The surface at issue on this TatD DNase family protein from Oceanospirillaceae is mostly loops, with aromatic rings, histidines, acids and bases crowded together. That is awkward chemistry for a binder, which has to cover the greasy parts without stripping water from charges it cannot compensate.

The target sequence is: MAGLQIIDSHCHLDFPVFDAIRQQVVQSAQSAGVRHIVIPAVTYQGFQRVIDTASLYPHVSFALGLHPCFMQEHQLSDLERLAEYIESQPVCAVGEIGLDFYLDGYDSVAQISLLKAQLKIAKEYQLPVLLHVRKAHDIMLKTLREISFEQGGIVHAFSGSAAQAARYIQMGFKLGFGGVVTYPRANKIRHLAKTLPLDSIVLETDSPDMPLYGRQGEPNQPVFVVDVLKEVAGLRPETIEAIAAITTANATRLLKLDGA

The starting binder, a 123-residue nanobody (VHH), is: QVQLQESGGGLVQAGGSLRVSCAASGRSDGPLLTAWFRQAPGKEREFLAAMPSLIRIQYGDSVRGRFTISRDYAKNSVDLQLDGLRPEDTAVYYCAAGDPDAESRDPEEYDYWGQGTQVTVSS

Here is the predicted structure of the unmutated complex.
Amino acid sequence: MAGLQIIDSHCHLDFPVFDAIRQQVVQSAQSAGVRHIVIPAVTYQGFQRVIDTASLYPHVSFALGLHPCFMQEHQLSDLERLAEYIESQPVCAVGEIGLDFYLDGYDSVAQISLLKAQLKIAKEYQLPVLLHVRKAHDIMLKTLREISFEQGGIVHAFSGSAAQAARYIQMGFKLGFGGVVTYPRANKIRHLAKTLPLDSIVLETDSPDMPLYGRQGEPNQPVFVVDVLKEVAGLRPETIEAIAAITTANATRLLKLDGA
Amino acid sequence: QVQLQESGGGLVQAGGSLRVSCAASGRSDGPLLTAWFRQAPGKEREFLAAMPSLIRIQYGDSVRGRFTISRDYAKNSVDLQLDGLRPEDTAVYYCAAGDPDAESRDPEEYDYWGQGTQVTVSS
């Protein structure tokens, strides 16, 4: 794997499980060819921790946003705070934002309202978005269209249909694939990873969550995006080097991770 | 196959706290959702909490605000912190594991179950 350059486009490197081992986690990833890591925030209360964590490393970027699974922790004033941080900090995207209709007792009206507010902020500041979407792809696509959102982004851990994927791609989105592709029984996700246009794919781990097949007893880490790459390469006709280069270019261009 | 073992039950006075743990061993061919249920004598199993992911946590209505689910990677366990215990919390506490995309509140959706750990709350 020497010489490969890979991006982990979705990693909660700031989470406390990494506190005692974060330097080693980052060094292991870097040594294996992970050239960039993207940290999405989940709540306003976590924004400064995300920023502080990213500032420790030159190859770590961050997104800020209010996550749909944390509705009870969000306040209306958090949207103003988000805008203030975007103006003063090198935010690469607005995220993690979106819709989760898998949650028991979810409030779809409140989630859609929060999503729309953050999409408008992203549009105003010309930033892409990092999307969390569970059981809500059609409503997400409708919302993006209604706002005329043109800034693109990443649909993290994509689990929709091929038709929904095509619509996201037409709107300038990349589709994220992580450790789930390594599970033999994940037939839908593996088929999507095999058949979607390669220039629409980005790689991720969602660390420390979503452990890869065979690693269920340990926290996931960004270094394991290399194993996601290997699994995707085993499903596709392109070489592993081509997949690494193209998925890295997809994330780099979308999120403007290199100043080259 | 996955095997689950609960620990941490016991006798505690009302208002007290306990921490129950669900240790997992073995391997699964797919990702697993871990959840906690309880069953008092003569009652149906009651959903307490599920942890589909570290970010996505679900609680039963009767325990929201009192119980906290968490993952301990060092022990490879999913733990449930039981605070503000009441005599009606007396039950056998079970952990379960199943398909992360299934209905988390339905015990029929879970493929693996532990043996249970008794929690008894005295008044």

Numbering runs sequentially along each chain and follows no antibody scheme. All structures and binding outcomes here are computed estimates, and none has been measured. Each mutant is built on and compared with the best design so far, which I call the template.

## Mutant 1: S53W and P100E

These changes put a large ring in the binder's CDR2 and an acid in its CDR3. The starting design has no reliable docked position, so neither old residue has known partners. Introducing the pair lowers predicted affinity. The mutant's placement is just as uncertain, and neither change can be singled out.

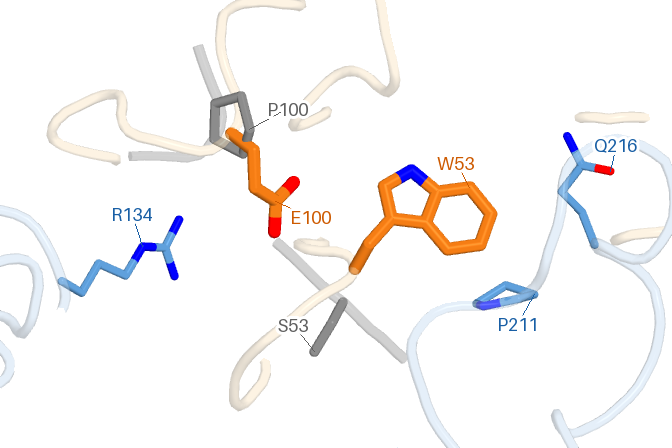
S53W and P100E near target R134, P211 and Q216, with the old binder laid onto the new pose, old side chains in gray, new ones in orange and target residues in blue. Dashes in these pictures mark polar contacts in a single prediction; a bond that most other predictions lack is treated as absent in the text.

## Mutant 2: D29W and I55L

Binder D29 in CDR1 becomes aromatic and I55 in CDR2 becomes its isomer, again with no trustworthy contacts to start from. This variant is expected to bind less tightly than the template. It also fails to settle on the target, leaving no structural explanation.

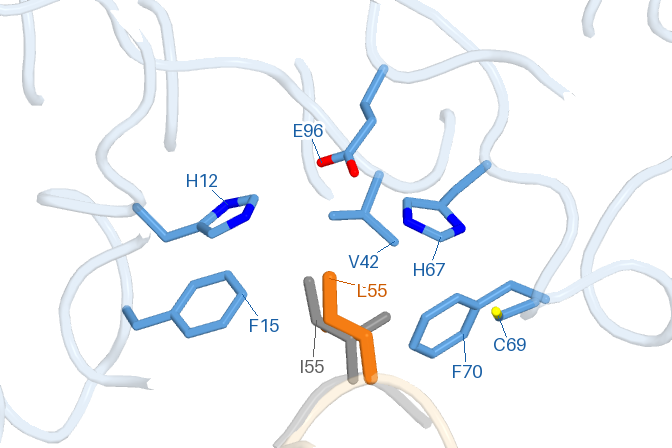
I55L with target H12, F15, V42, H67, C69, F70 and E96.

## Mutant 3: R56W and R105K

Two binder arginines with undefined partners are replaced, one in CDR2 and one in CDR3. Modelled with the target, the mutant seems a weaker binder. It loses a positive charge at 56 and keeps one at 105, but its docking is too doubtful to say which change matters.

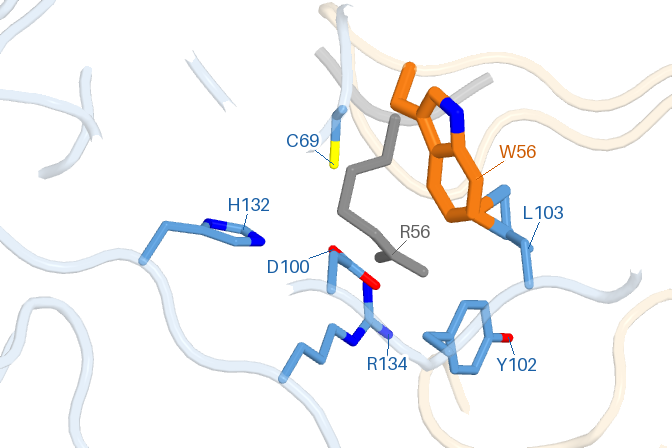
R56W with target C69, D100, Y102, L103, H132 and R134.

## Mutant 4: S53F and D101E

Binder S53 gains a ring and the CDR3 acid D101 grows by one carbon, with neither reliably placed beforehand. Put simply, the binder is predicted to stick less tightly, and no convincing pose emerges. Both aromatics tried at 53 have now lost, though each came with a second change.

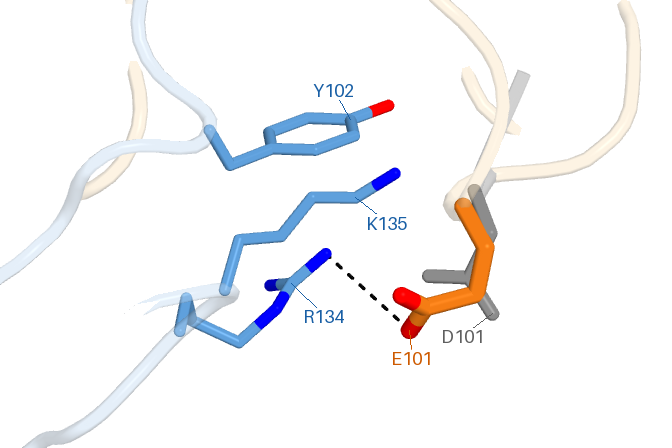
D101E with target Y102, R134 and K135.

## Mutant 5: R56P

Binder R56, its contacts still unknown, changes alone to proline. Of the two designs, the better predicted binder is the template. The pose stays unresolved, but simply removing this positive charge is evidently not enough. Proline also restricts the backbone, which may carry its own cost.

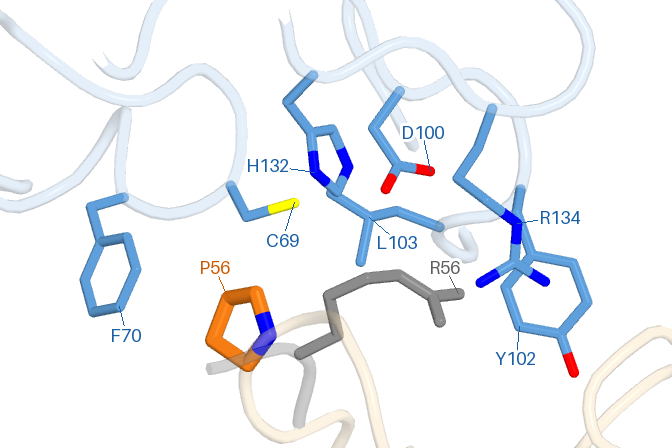
R56P with target C69, F70, D100, Y102, L103, H132 and R134.

## Mutant 6: I55Y and D101M

Binder I55 becomes a larger aromatic and D101 loses its charge, neither having established partners. Together the changes reduce computed affinity. With the complex still poorly defined, I cannot say why.

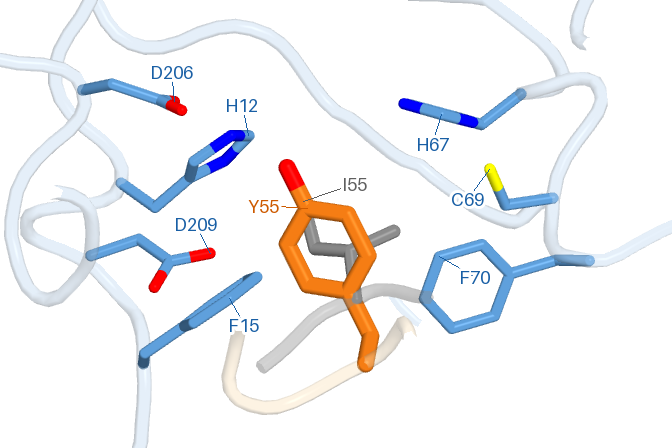
I55Y with target H12, F15, H67, C69, F70, D206 and D209.

## Mutant 7: R105H

Binder R105, so far without a dependable position on the target, becomes a shorter, mostly neutral histidine. This variant is predicted to bind about as tightly as the template. H105 rests against target D104 and hydrogen-bonds to it, but that brings no clear gain, so the starting design remains the template.

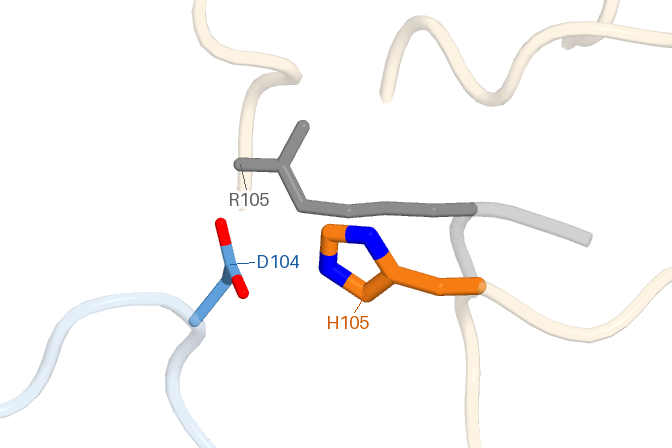
R105H with target D104.

## Mutant 8: Q58Y

Binder Q58 in CDR2, also without assignable contacts, becomes tyrosine. In the model, this is a far stronger binder. Y58 lies against target Y102 and L103, where a broad ring can bury hydrophobic surface better than a flexible amide. That probably anchors the nanobody. The change is isolated, so it earns the credit and joins the template.

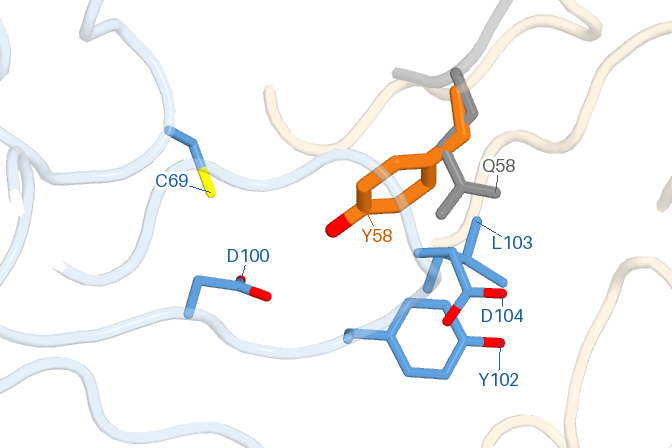
Q58Y with target C69, D100, Y102, L103 and D104.

## Mutant 9: R56E

This reverses a charge in CDR2. In the template, binder R56 touches target C69 and R134 and forms a salt bridge with D100, while sitting close to the like charge of R134. Put simply, the change is predicted to make the binder stick more tightly.

E56 contacts target C69 and H132 and pairs with R134, although it now sits near the acid D100. Binder D101 loses its own bridge to R134, while binder L33, L54 and Y58 gain packing on target Y102, F15 and D100, respectively. My inference is that pairing with R134 matters more here than pairing with D100. Tryptophan and proline, tried earlier without Y58, could offer no such pairing. R56E is carried forward.

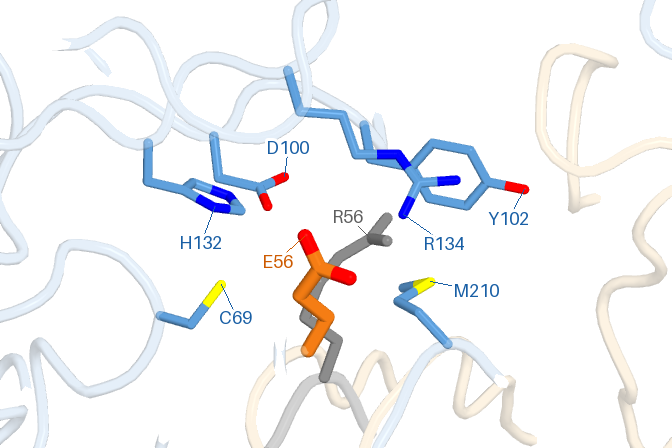
R56E with target C69, D100, Y102, H132, R134 and M210.

## Mutant 10: G30W

Binder G30 in CDR1, which only grazes target Y183 and R185, becomes tryptophan. Between template and mutant, the prediction favors neither. W30 covers target R185 and A186, the backbone of binder S28 hydrogen-bonds to target Q216, and binder P31 reaches target V180. These extra contacts bring no clear benefit, and the template stands.

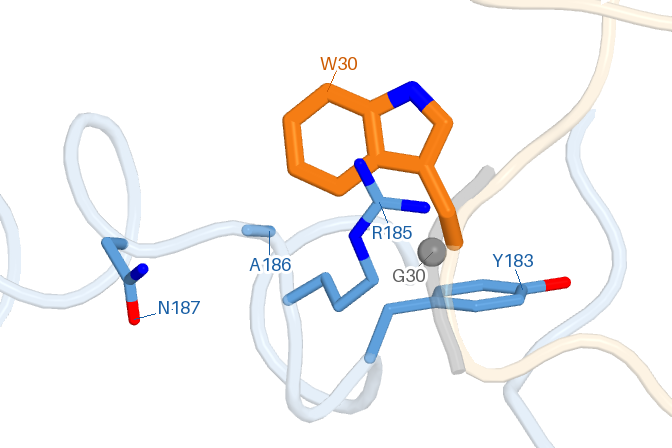
G30W with target Y183, R185, A186 and N187.

## Mutant 11: R27I and G30Y

Both changes are in CDR1, where binder R27 leans on target Y213 and G30 skims Y183 and R185. Introducing them leaves predicted affinity about where it was. I27 keeps the contact with target Y213 and adds G214, Y30 lies on R185, and the binder's S28 and P31 contacts reappear. A ring at 30 again seems tolerated without being useful, though the two changes could offset each other. Neither is kept.

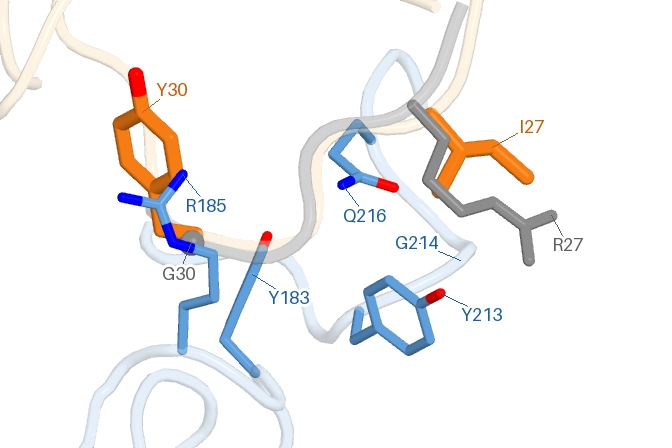
R27I and G30Y with target Y183, R185, Y213, G214 and Q216.

## Mutant 12: G30L and E103R

The lightly engaged binder G30 becomes leucine, and binder E103 in CDR3, which sits near the like charge of target D104, becomes arginine. This variant is expected to bind more tightly than the template.

L30 packs against target R185 and A186, with the same S28 and P31 gains, while R103 finds no lasting partner. Tryptophan made those contacts without helping, so relief of the repulsion with target D104 is a plausible explanation. Leucine might also fit more comfortably, and nothing separates the two effects. Both changes enter the template.

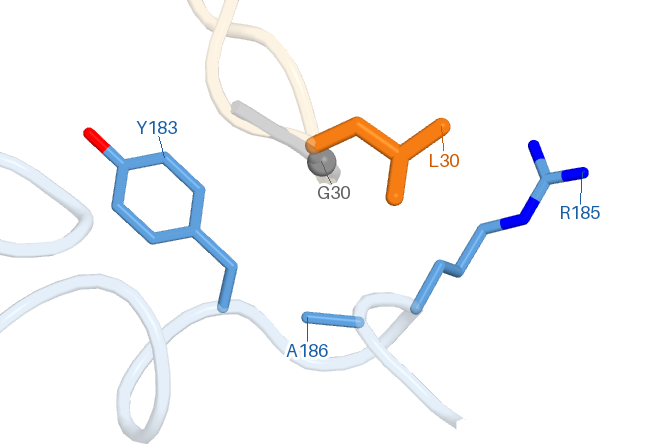
G30L with target Y183, R185 and A186.

## Mutant 13: E56P and Y58P

Two CDR2 residues become proline. Binder E56 bridges to target R134 and touches H132, close to D100. Binder Y58 by now hydrogen-bonds to target D100 and R134 and packs against D100, Y102 and L103. The modelled mutant appears a far weaker binder.

P56 touches only target F70, and P58 only L103. Binder I55 also loses target H12, F15 and V42, and new contacts from binder I57 to target L103 and binder R105 to target D104 do not compensate. The likely cause is the loss of the polar network and the ring, perhaps with a distorted loop. Both changes are dropped.

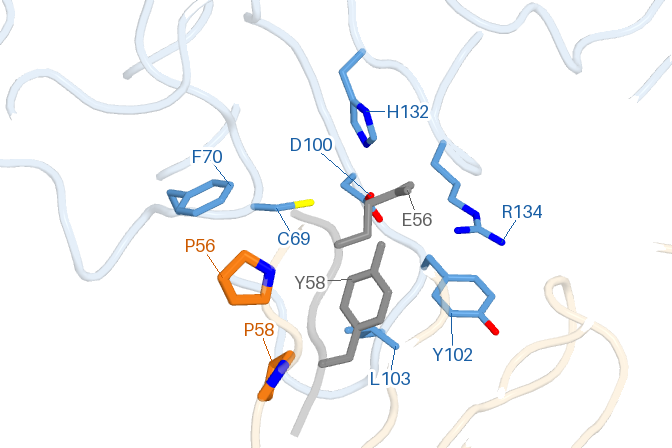
E56P and Y58P with target C69, F70, D100, Y102, L103, H132 and R134.

## Mutant 14: P52L and P100M

Binder P52 in CDR2 just brushes target R134, and binder P100 in CDR3 makes only glancing contact with target Y102 and R134. Put simply, replacing them is predicted to tighten binding.

L52 packs against target Y102, and the backbone of M100 hydrogen-bonds to the same residue. The gain may come from enclosing that tyrosine more fully, even though binder E56 now also lies near the acidic target D206. The changes cannot be credited separately, and glutamate at 100 was part of an earlier loss, so removing that proline is no guarantee. Both are kept.

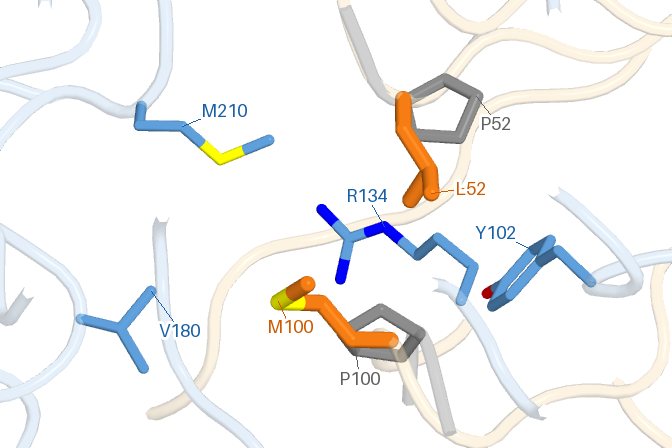
P52L and P100M with target Y102, R134, V180 and M210.

## What this target wants

The best design is mutant 14, carrying G30L, P52L, R56E, Q58Y, P100M and E103R. It is predicted to bind far better than the start, with a confidently modelled interface.

Its sequence is: QVQLQESGGGLVQAGGSLRVSCAASGRSDLPLLTAWFRQAPGKEREFLAAMLSLIEIYYGDSVRGRFTISRDYAKNSVDLQLDGLRPEDTAVYYCAAGDMDARSRDPEEYDYWGQGTQVTVSS

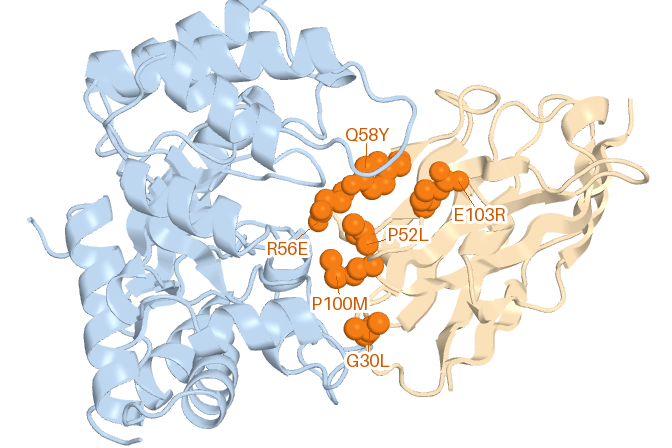
The whole final complex, with the target in pale blue, the binder in pale orange and side chains that differ from the start as orange spheres.

The predictions most clearly favor tyrosine at binder 58, packing on target Y102 and L103 and hydrogen-bonding to D100, and an acid at binder 56 to meet target R134. Target Y102 is a hub, also contacted by binder L33 and L52 and the backbones of M100 and A102. Binder I55 sits among target H12, F15, V42, H67 and F70, with binder L54 on F15 and D209, so aliphatic side chains appear to suit this patch.

CDR1 covers a second patch, with binder R27 on target Y213, D29 on R185 and Y213, L30 on R185 and A186, and P31 on V180 and Y183. Framework Y73, never varied, packs against target V17, P208, E218 and P219 and hydrogen-bonds to D209.

The predictions argue against proline at binder 56, alone or with proline at 58, and tentatively against an acid at binder 103, near target D104. Aromatics at binder 30 add contacts without clear gain. Rings at binder 29, 53, 55 and 56 appear only in losing double mutants with uncertain poses, which is weaker grounds for avoiding them.